# Editing a minibinder against 3-oxoacyl-[acyl-carrier-protein] reductase

Target sequence: MAGIQMGRPSMVRLQHLVPEIKQVKAIFLCAKAVLPSMLKSGYGRIVNIASISGKDGNAGMLAYSSSKAAVINLTKVMGKEYANLGKDITINCIAPAVVQTAMVDAMPPEQVKYMTDKIPMARTGKLDEVAATILFAASQECSFTTGFCFDASGGRTVY

Starting binder sequence: MSKIKELLEVAIASDSAAQIAALLDKSKGNTLTLFFESGDKIITARIDLDSDDPVVEVEEEEIES

Structure prediction before any mutation:
């Protein structure tokens, strides 16, 4: 996890936004790389990785939260635009909260508790749990959900 | 499955941009493609979901400014 400091004001100069804008550009470029093939074959699934920070906006995370909000909204637009082409193409995203990773394993216990106290299920998500949702969203069975943001937050966000 | 999990962990833990795409190519079967950004590169991993012995193919591309 990049060195995000919770709660601290994060008003930034333009150069601090550039890496986060680059991430949004990367999502667009990746979609542009695969959509022609999906249109030709008549089948496709795209799952963008967002974050609950794109829904709630966290103090101290101005650039990151803004970029994830852009990913969520970009997903909504693309999901709608590819929905009525007579083809089996869906485009969704997933919004995880804190997921148990090596970086989280290395955090002080009180910092982990601070984050999990905000999660109704009172724990981090497991990587397997997030992967299962991604795999469903990428599966042929995810054929009537598009433009949607799948939540993987343990109830932290319910919208 | 283990390699997919590792790639997803890198994408999630580094706060990198990441996208998963599933494509159908009848000559090659179902393919799961993971794209994620790492520094100035886009990393692409492809997995053939129809193979009895799936292989992860990994490519790197530079992000143009």

The site on the target, 3-oxoacyl-[acyl-carrier-protein] reductase, was a strand flanked by helices. The first strand of the 65-residue binder paired with it through backbone hydrogen bonds to target R45, V47 and I49. On one side, the binder's first helix lay against the target helix bearing L127, A131 and I134. On the other, the binder's sheet covered target A26, C30 and V34.

All structures here were computer models, and the effects on binding were predicted from them rather than measured.

## 1. E to V at position 9

Changing E to V at position 9, in the binder's first helix, was predicted to weaken binding. The glutamate had rested against target L127, whereas the valine design could not be placed reliably on the target. Valine's poor fit to helices may have contributed. The starting design was retained.

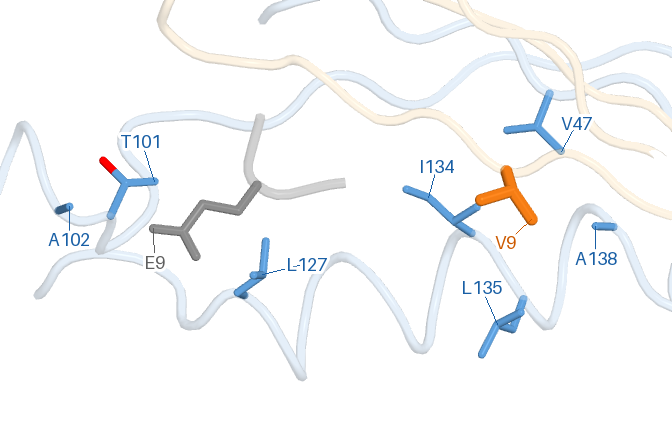
E to V at position 9, overlaid on the earlier pose near target L127, with the old side chain gray, the new one orange and target residues blue. The close-ups each come from a single predicted structure, whose polar contacts are dashed; some don't hold up in repeat predictions, and the text doesn't count them.

## 2. Q to I at position 19

Q to I at position 19, in the first strand, left predicted binding about the same. Glutamine had hydrogen-bonded to target N48 and the backbone of I27 and A31, and touched C30 and I46. Isoleucine kept only the C30 contact, suggesting that those bonds gave little net advantage over a compact nonpolar group. The edit was not kept.

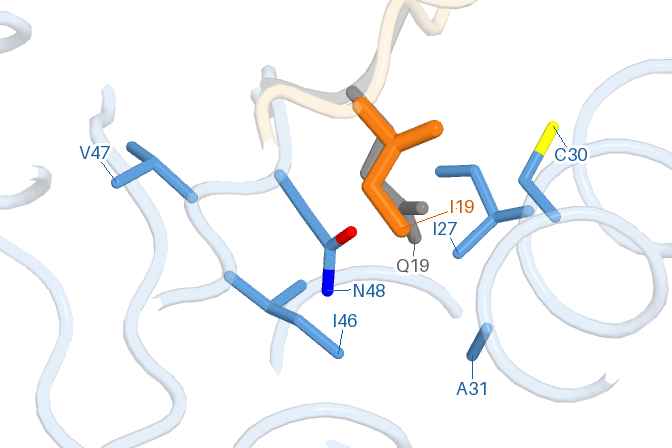
Q to I at position 19, among target I27, C30, A31 and N48.

## 3. I to V at position 20

The design with I to V at position 20 came out ahead in the prediction. This strand residue kept its backbone bond to target V47 and its contact with I134, but no longer touched I49. A smaller side chain may have fitted more easily, though the contacts alone did not explain the gain. This became the best design so far.

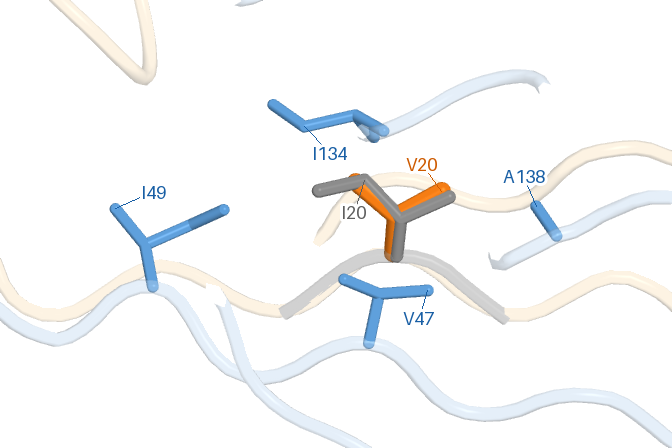
I to V at position 20, beside target V47, I49 and I134.

## 4. Q to W at position 19

With Q to W at position 19, the design was expected to be a weaker binder. Tryptophan lay against target I27, C30, A31 and I46 without glutamine's hydrogen bonds. Binder I12 also lost contact with target V99, and binder A17 with target I27. Since isoleucine had shed the same bonds harmlessly, bulk was the likelier cause. Q19 stayed.

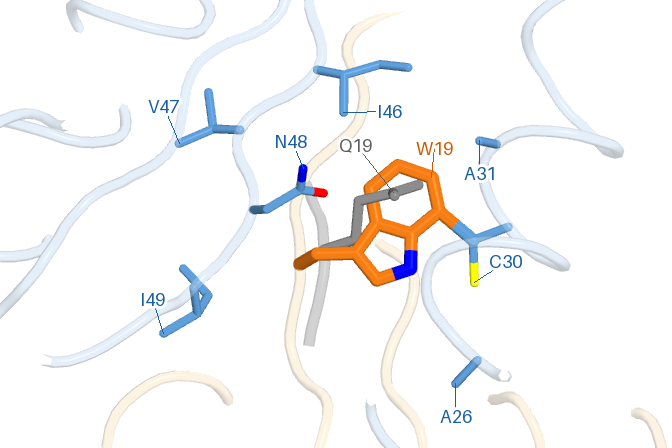
Q to W at position 19, near target C30, A31, I46 and N48.

## 5. I to E at position 12

I to E at position 12 put the design far behind in the prediction. From the first helix, isoleucine had reached a nonpolar patch of target V99, L127, V130, A131 and I134. With glutamate, no dependable arrangement emerged, probably because burying a charge among hydrocarbon groups is costly. The edit was discarded.

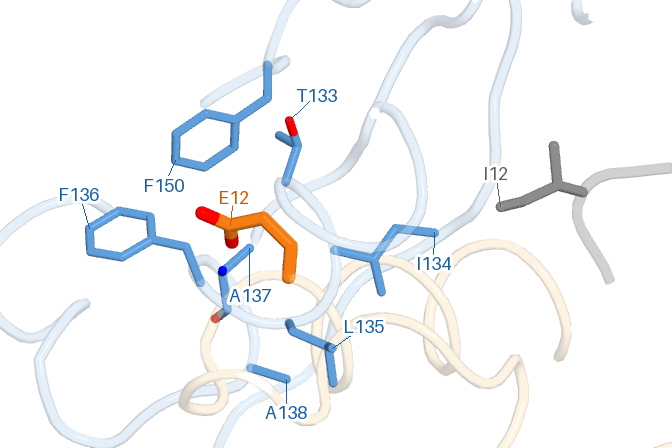
I to E at position 12, overlaid on the earlier pose with target I134, L135 and A138.

## 6. Q to E at position 19

Changing Q to E at position 19 was predicted to weaken binding greatly. The binder's placement became uncertain. Glutamine's amide can donate hydrogen bonds to backbone carbonyls such as those of target I27 and A31, while the similarly shaped carboxylate cannot. Given the tolerance for isoleucine, an unpaired buried charge seemed a better explanation than lost bonds alone. Glutamine was again retained.

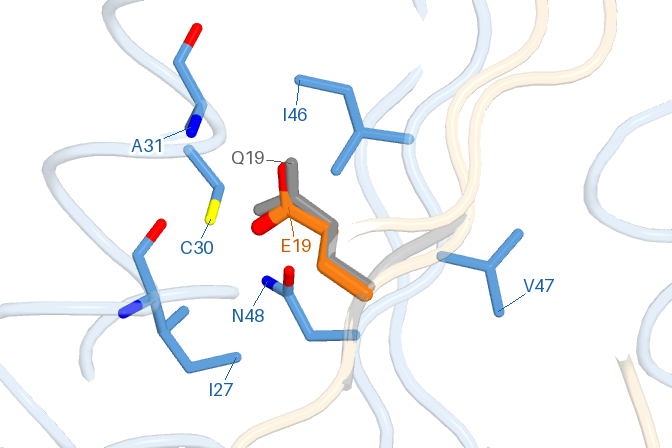
Q to E at position 19, with target I27, A31 and N48.

## 7. A to L at position 17

A to L at position 17, in the loop before the first strand, was predicted to strengthen binding. Alanine had touched target Q23 and I27, and leucine met I49 instead. Binder K5 gained contacts with target A131 and L135, and binder E9 with target D128, while binder I12, A18 and Q19 lost their packing against target V99, I49 and C30, respectively. Better nonpolar cover for I49, with some resettling of the binder, may have accounted for the gain. L17 joined V20 in the best design so far.

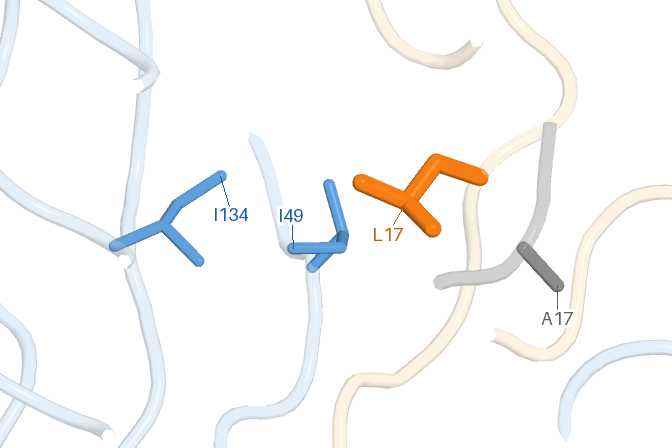
A to L at position 17, near target I49 and I134, with the old binder overlaid on the new pose.

## 8. L to Y at position 17

The design carrying L to Y at position 17 came out far behind in the prediction. Tyrosine gave up target I49 and only grazed K68. Binder K5, E9 and A13 lost contacts along the target helix, although binder I12, Q19 and A21 gained others. The large, polar-tipped ring apparently could not take leucine's place, and L17 remained.

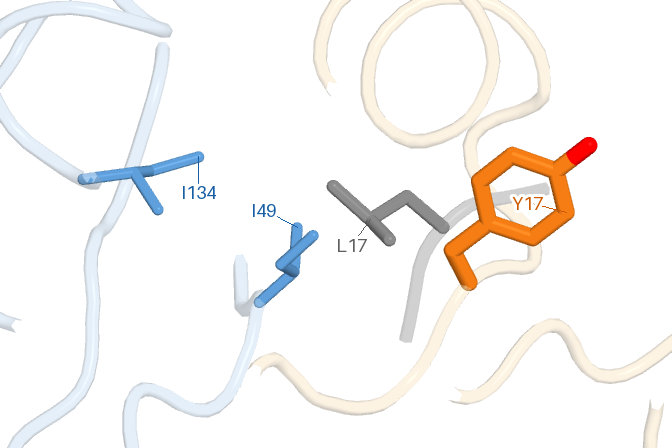
L to Y at position 17, with target I49 and I134.

## 9. L to K at position 17

L to K at position 17 was expected to give a much weaker binder. Where leucine had covered target I49, the lysine design found no convincing position. Together with the tyrosine result, this suggested a preference for an uncharged aliphatic group. The edit was dropped.

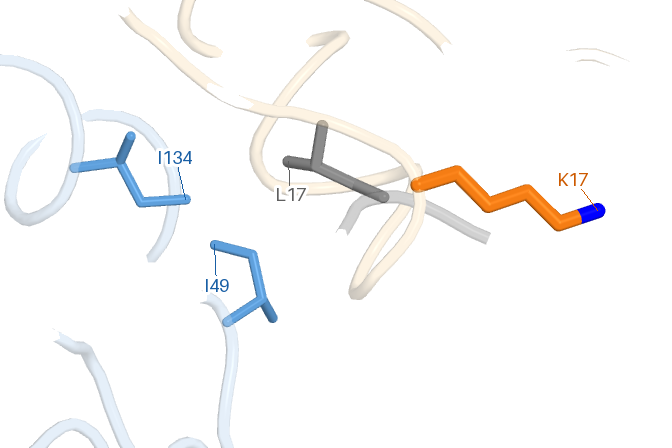
L to K at position 17, overlaid on the earlier pose beside target I49 and I134.

## 10. K to I at position 5

K to I at position 5, early in the first helix, made little difference to the prediction. Lysine had lain across target D128, A131 and L135, and isoleucine reached only L135. The extra reach seemed to be worth little, and the best design so far was unchanged.

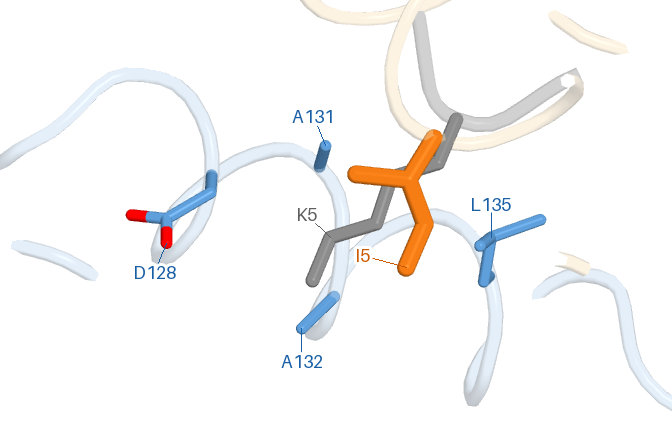
K to I at position 5, facing target D128, A131 and L135.

## 11. L to H at position 8

Changing L to H at position 8 was predicted to weaken binding sharply. This helical leucine had nestled against target A131, I134 and L135, and with histidine the complex could not be modelled with confidence. A polar ring was probably a poor match for side chains offering no hydrogen-bond partner. L8 was retained.

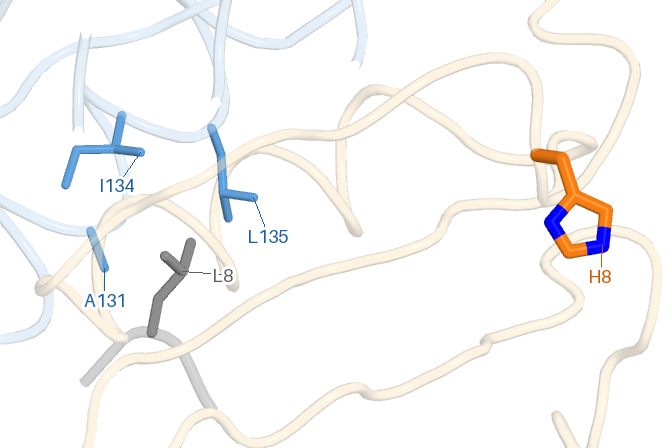
L to H at position 8, overlaid on the earlier pose against target A131, I134 and L135.

## 12. A to I at position 18

With A to I at position 18, the design was expected to be a stronger binder. At the start of the first strand, alanine had touched target I27 and made a backbone bond to I49. Isoleucine preserved both and extended to Q23, A26 and C30, plausibly filling space against that helix. Binder K5 gained target A132 and binder Q19 added packing against target C30 and N48, while binder E37 lost target C30. I18 was carried forward with L17 and V20.

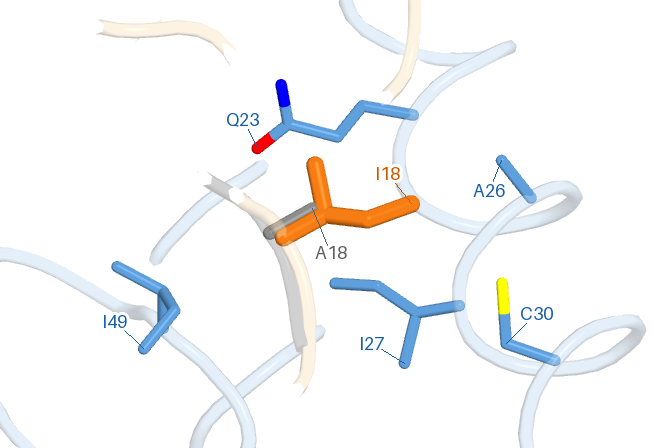
A to I at position 18, among target Q23, A26, I27, C30 and I49.

## 13. K to R at position 5

The design with K to R at position 5 came out about level in the prediction. Arginine kept the positive charge but touched only target L135, whereas lysine had also met D128, A131 and A132. Those contacts again appeared dispensable. The edit was not adopted.

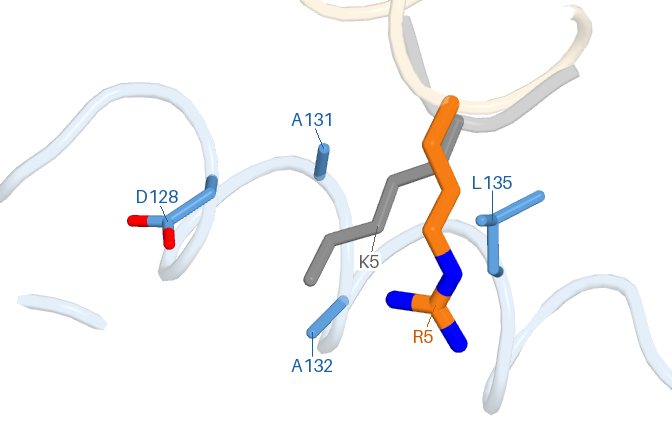
K to R at position 5, beside target D128, A131, A132 and L135.

## 14. K to H at position 5

Predicted binding was essentially unchanged by K to H at position 5. Histidine covered the same target residues as lysine and added a hydrogen bond to the backbone of D128. Such a bond may merely replace one to water, yielding little net benefit. K5 stayed.

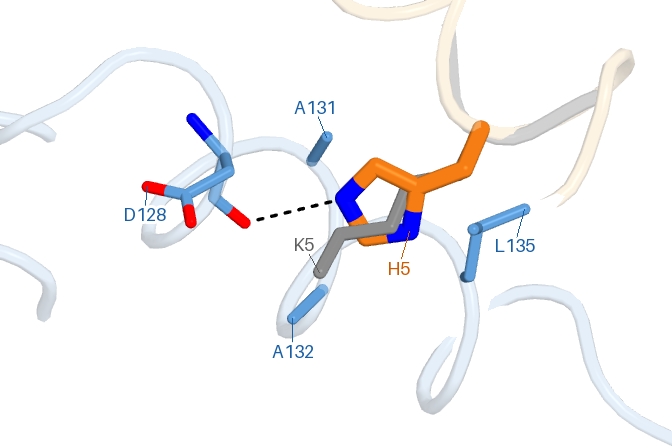
K to H at position 5, against target D128, A131, A132 and L135.

## 15. L to Y at position 23

L to Y at position 23, late in the first strand, was expected to give a binder of similar strength. Leucine had touched target M38, and tyrosine added V34 and S37, while binder A22 lost its packing against target R45. The broader footprint brought no evident advantage, and the edit was set aside.

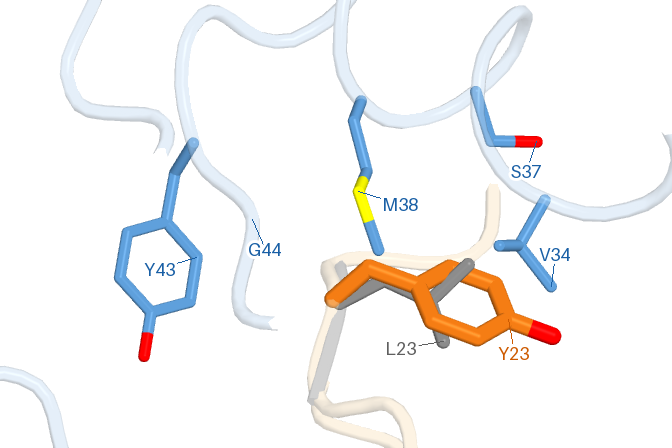
L to Y at position 23, near target V34, S37 and M38.

## 16. E to K at position 9

Changing E to K at position 9 had no clear effect on predicted binding. Lysine kept the contacts with target L127 and D128 and formed a salt bridge to the latter, but binder E6 now lay near that same negative charge. Attraction and repulsion may have offset each other. E9 was retained.

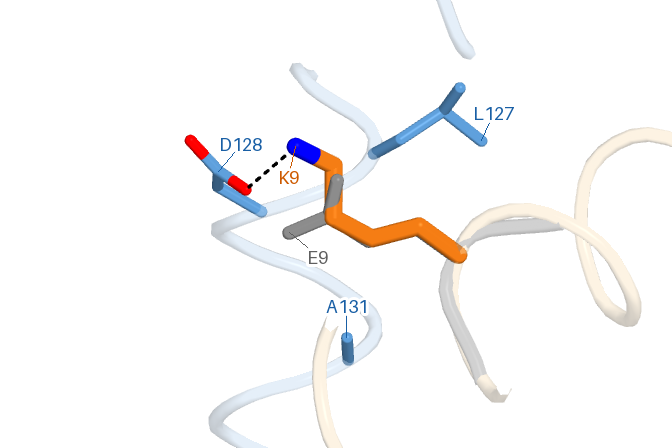
E to K at position 9, with target L127, D128 and A131.

## 17. L to M at position 23

With L to M at position 23, the prediction roughly matched that for the best design so far. Flexible methionine reached target V34 as well as M38, while binder I18 lost target C30. As with tyrosine, the position seemed tolerant of other large side chains. L23 remained.

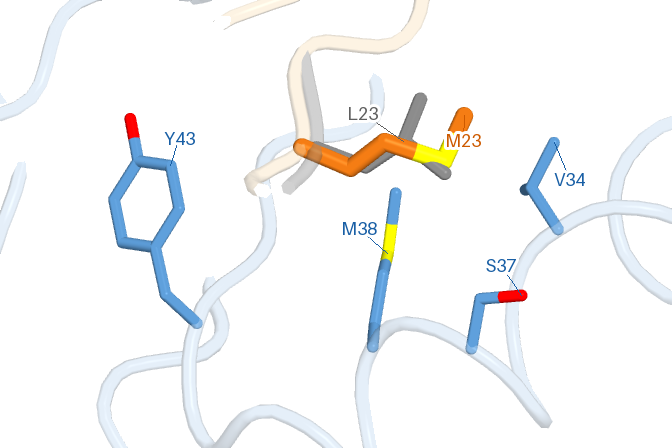
L to M at position 23, beside target V34 and M38.

## 18. I to V at position 18

I to V at position 18 was predicted to leave binding much as it was. Valine kept the backbone bond to target I49 and the contacts with Q23 and I27, but fell short of A26 and C30. Isoleucine's advantage over alanine may therefore have owed more to beta-branching, which favors strands, than to reach. The edit was not carried forward.

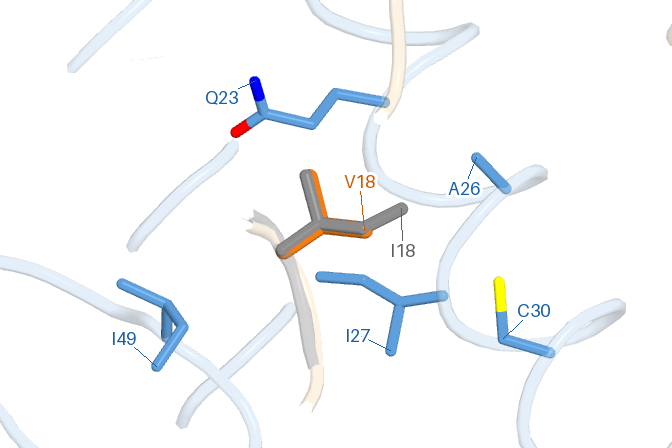
I to V at position 18, among target Q23, A26, I27, C30 and I49.

## The final design and what the target favored

The best design overall was design 12, combining A to L at position 17, A to I at position 18 and I to V at position 20. It came out far ahead of the start in the prediction, and its interface was modelled with confidence.

Final binder sequence: MSKIKELLEVAIASDSLIQVAALLDKSKGNTLTLFFESGDKIITARIDLDSDDPVVEVEEEEIES

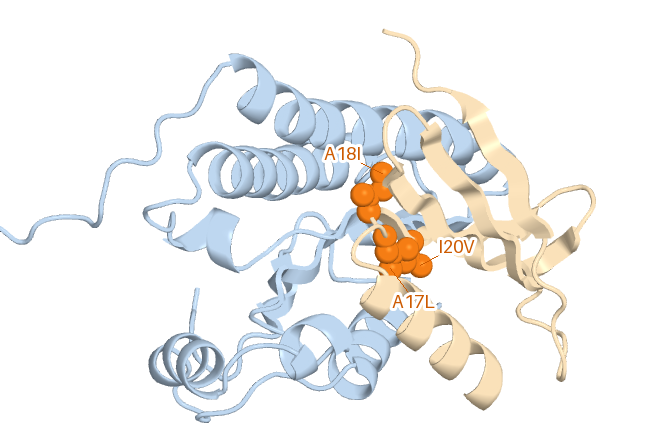
The final complex, with the target pale blue, the binder pale orange and the edited side chains L17, I18 and V20 as orange spheres.

The predictions favored a binder strand paired with target R45 to I49 and supported by well-fitted aliphatic side chains: leucine at binder position 17 against target I49, isoleucine or valine at 18 against target I27, and valine at 20 against target I134. Position 19 suited a neutral, medium-sized glutamine or isoleucine. In the binder's helix, nonpolar L8 and I12 appeared to anchor the contact around target A131 and I134.

Binder positions 5 and 23 accepted the alternatives tried without gain, and position 9 accepted a long side chain of either charge but not valine. Above all, the predictions argued against charge at positions 12, 17 and 19, a polar ring at 8, and large aromatic groups at 17 and 19.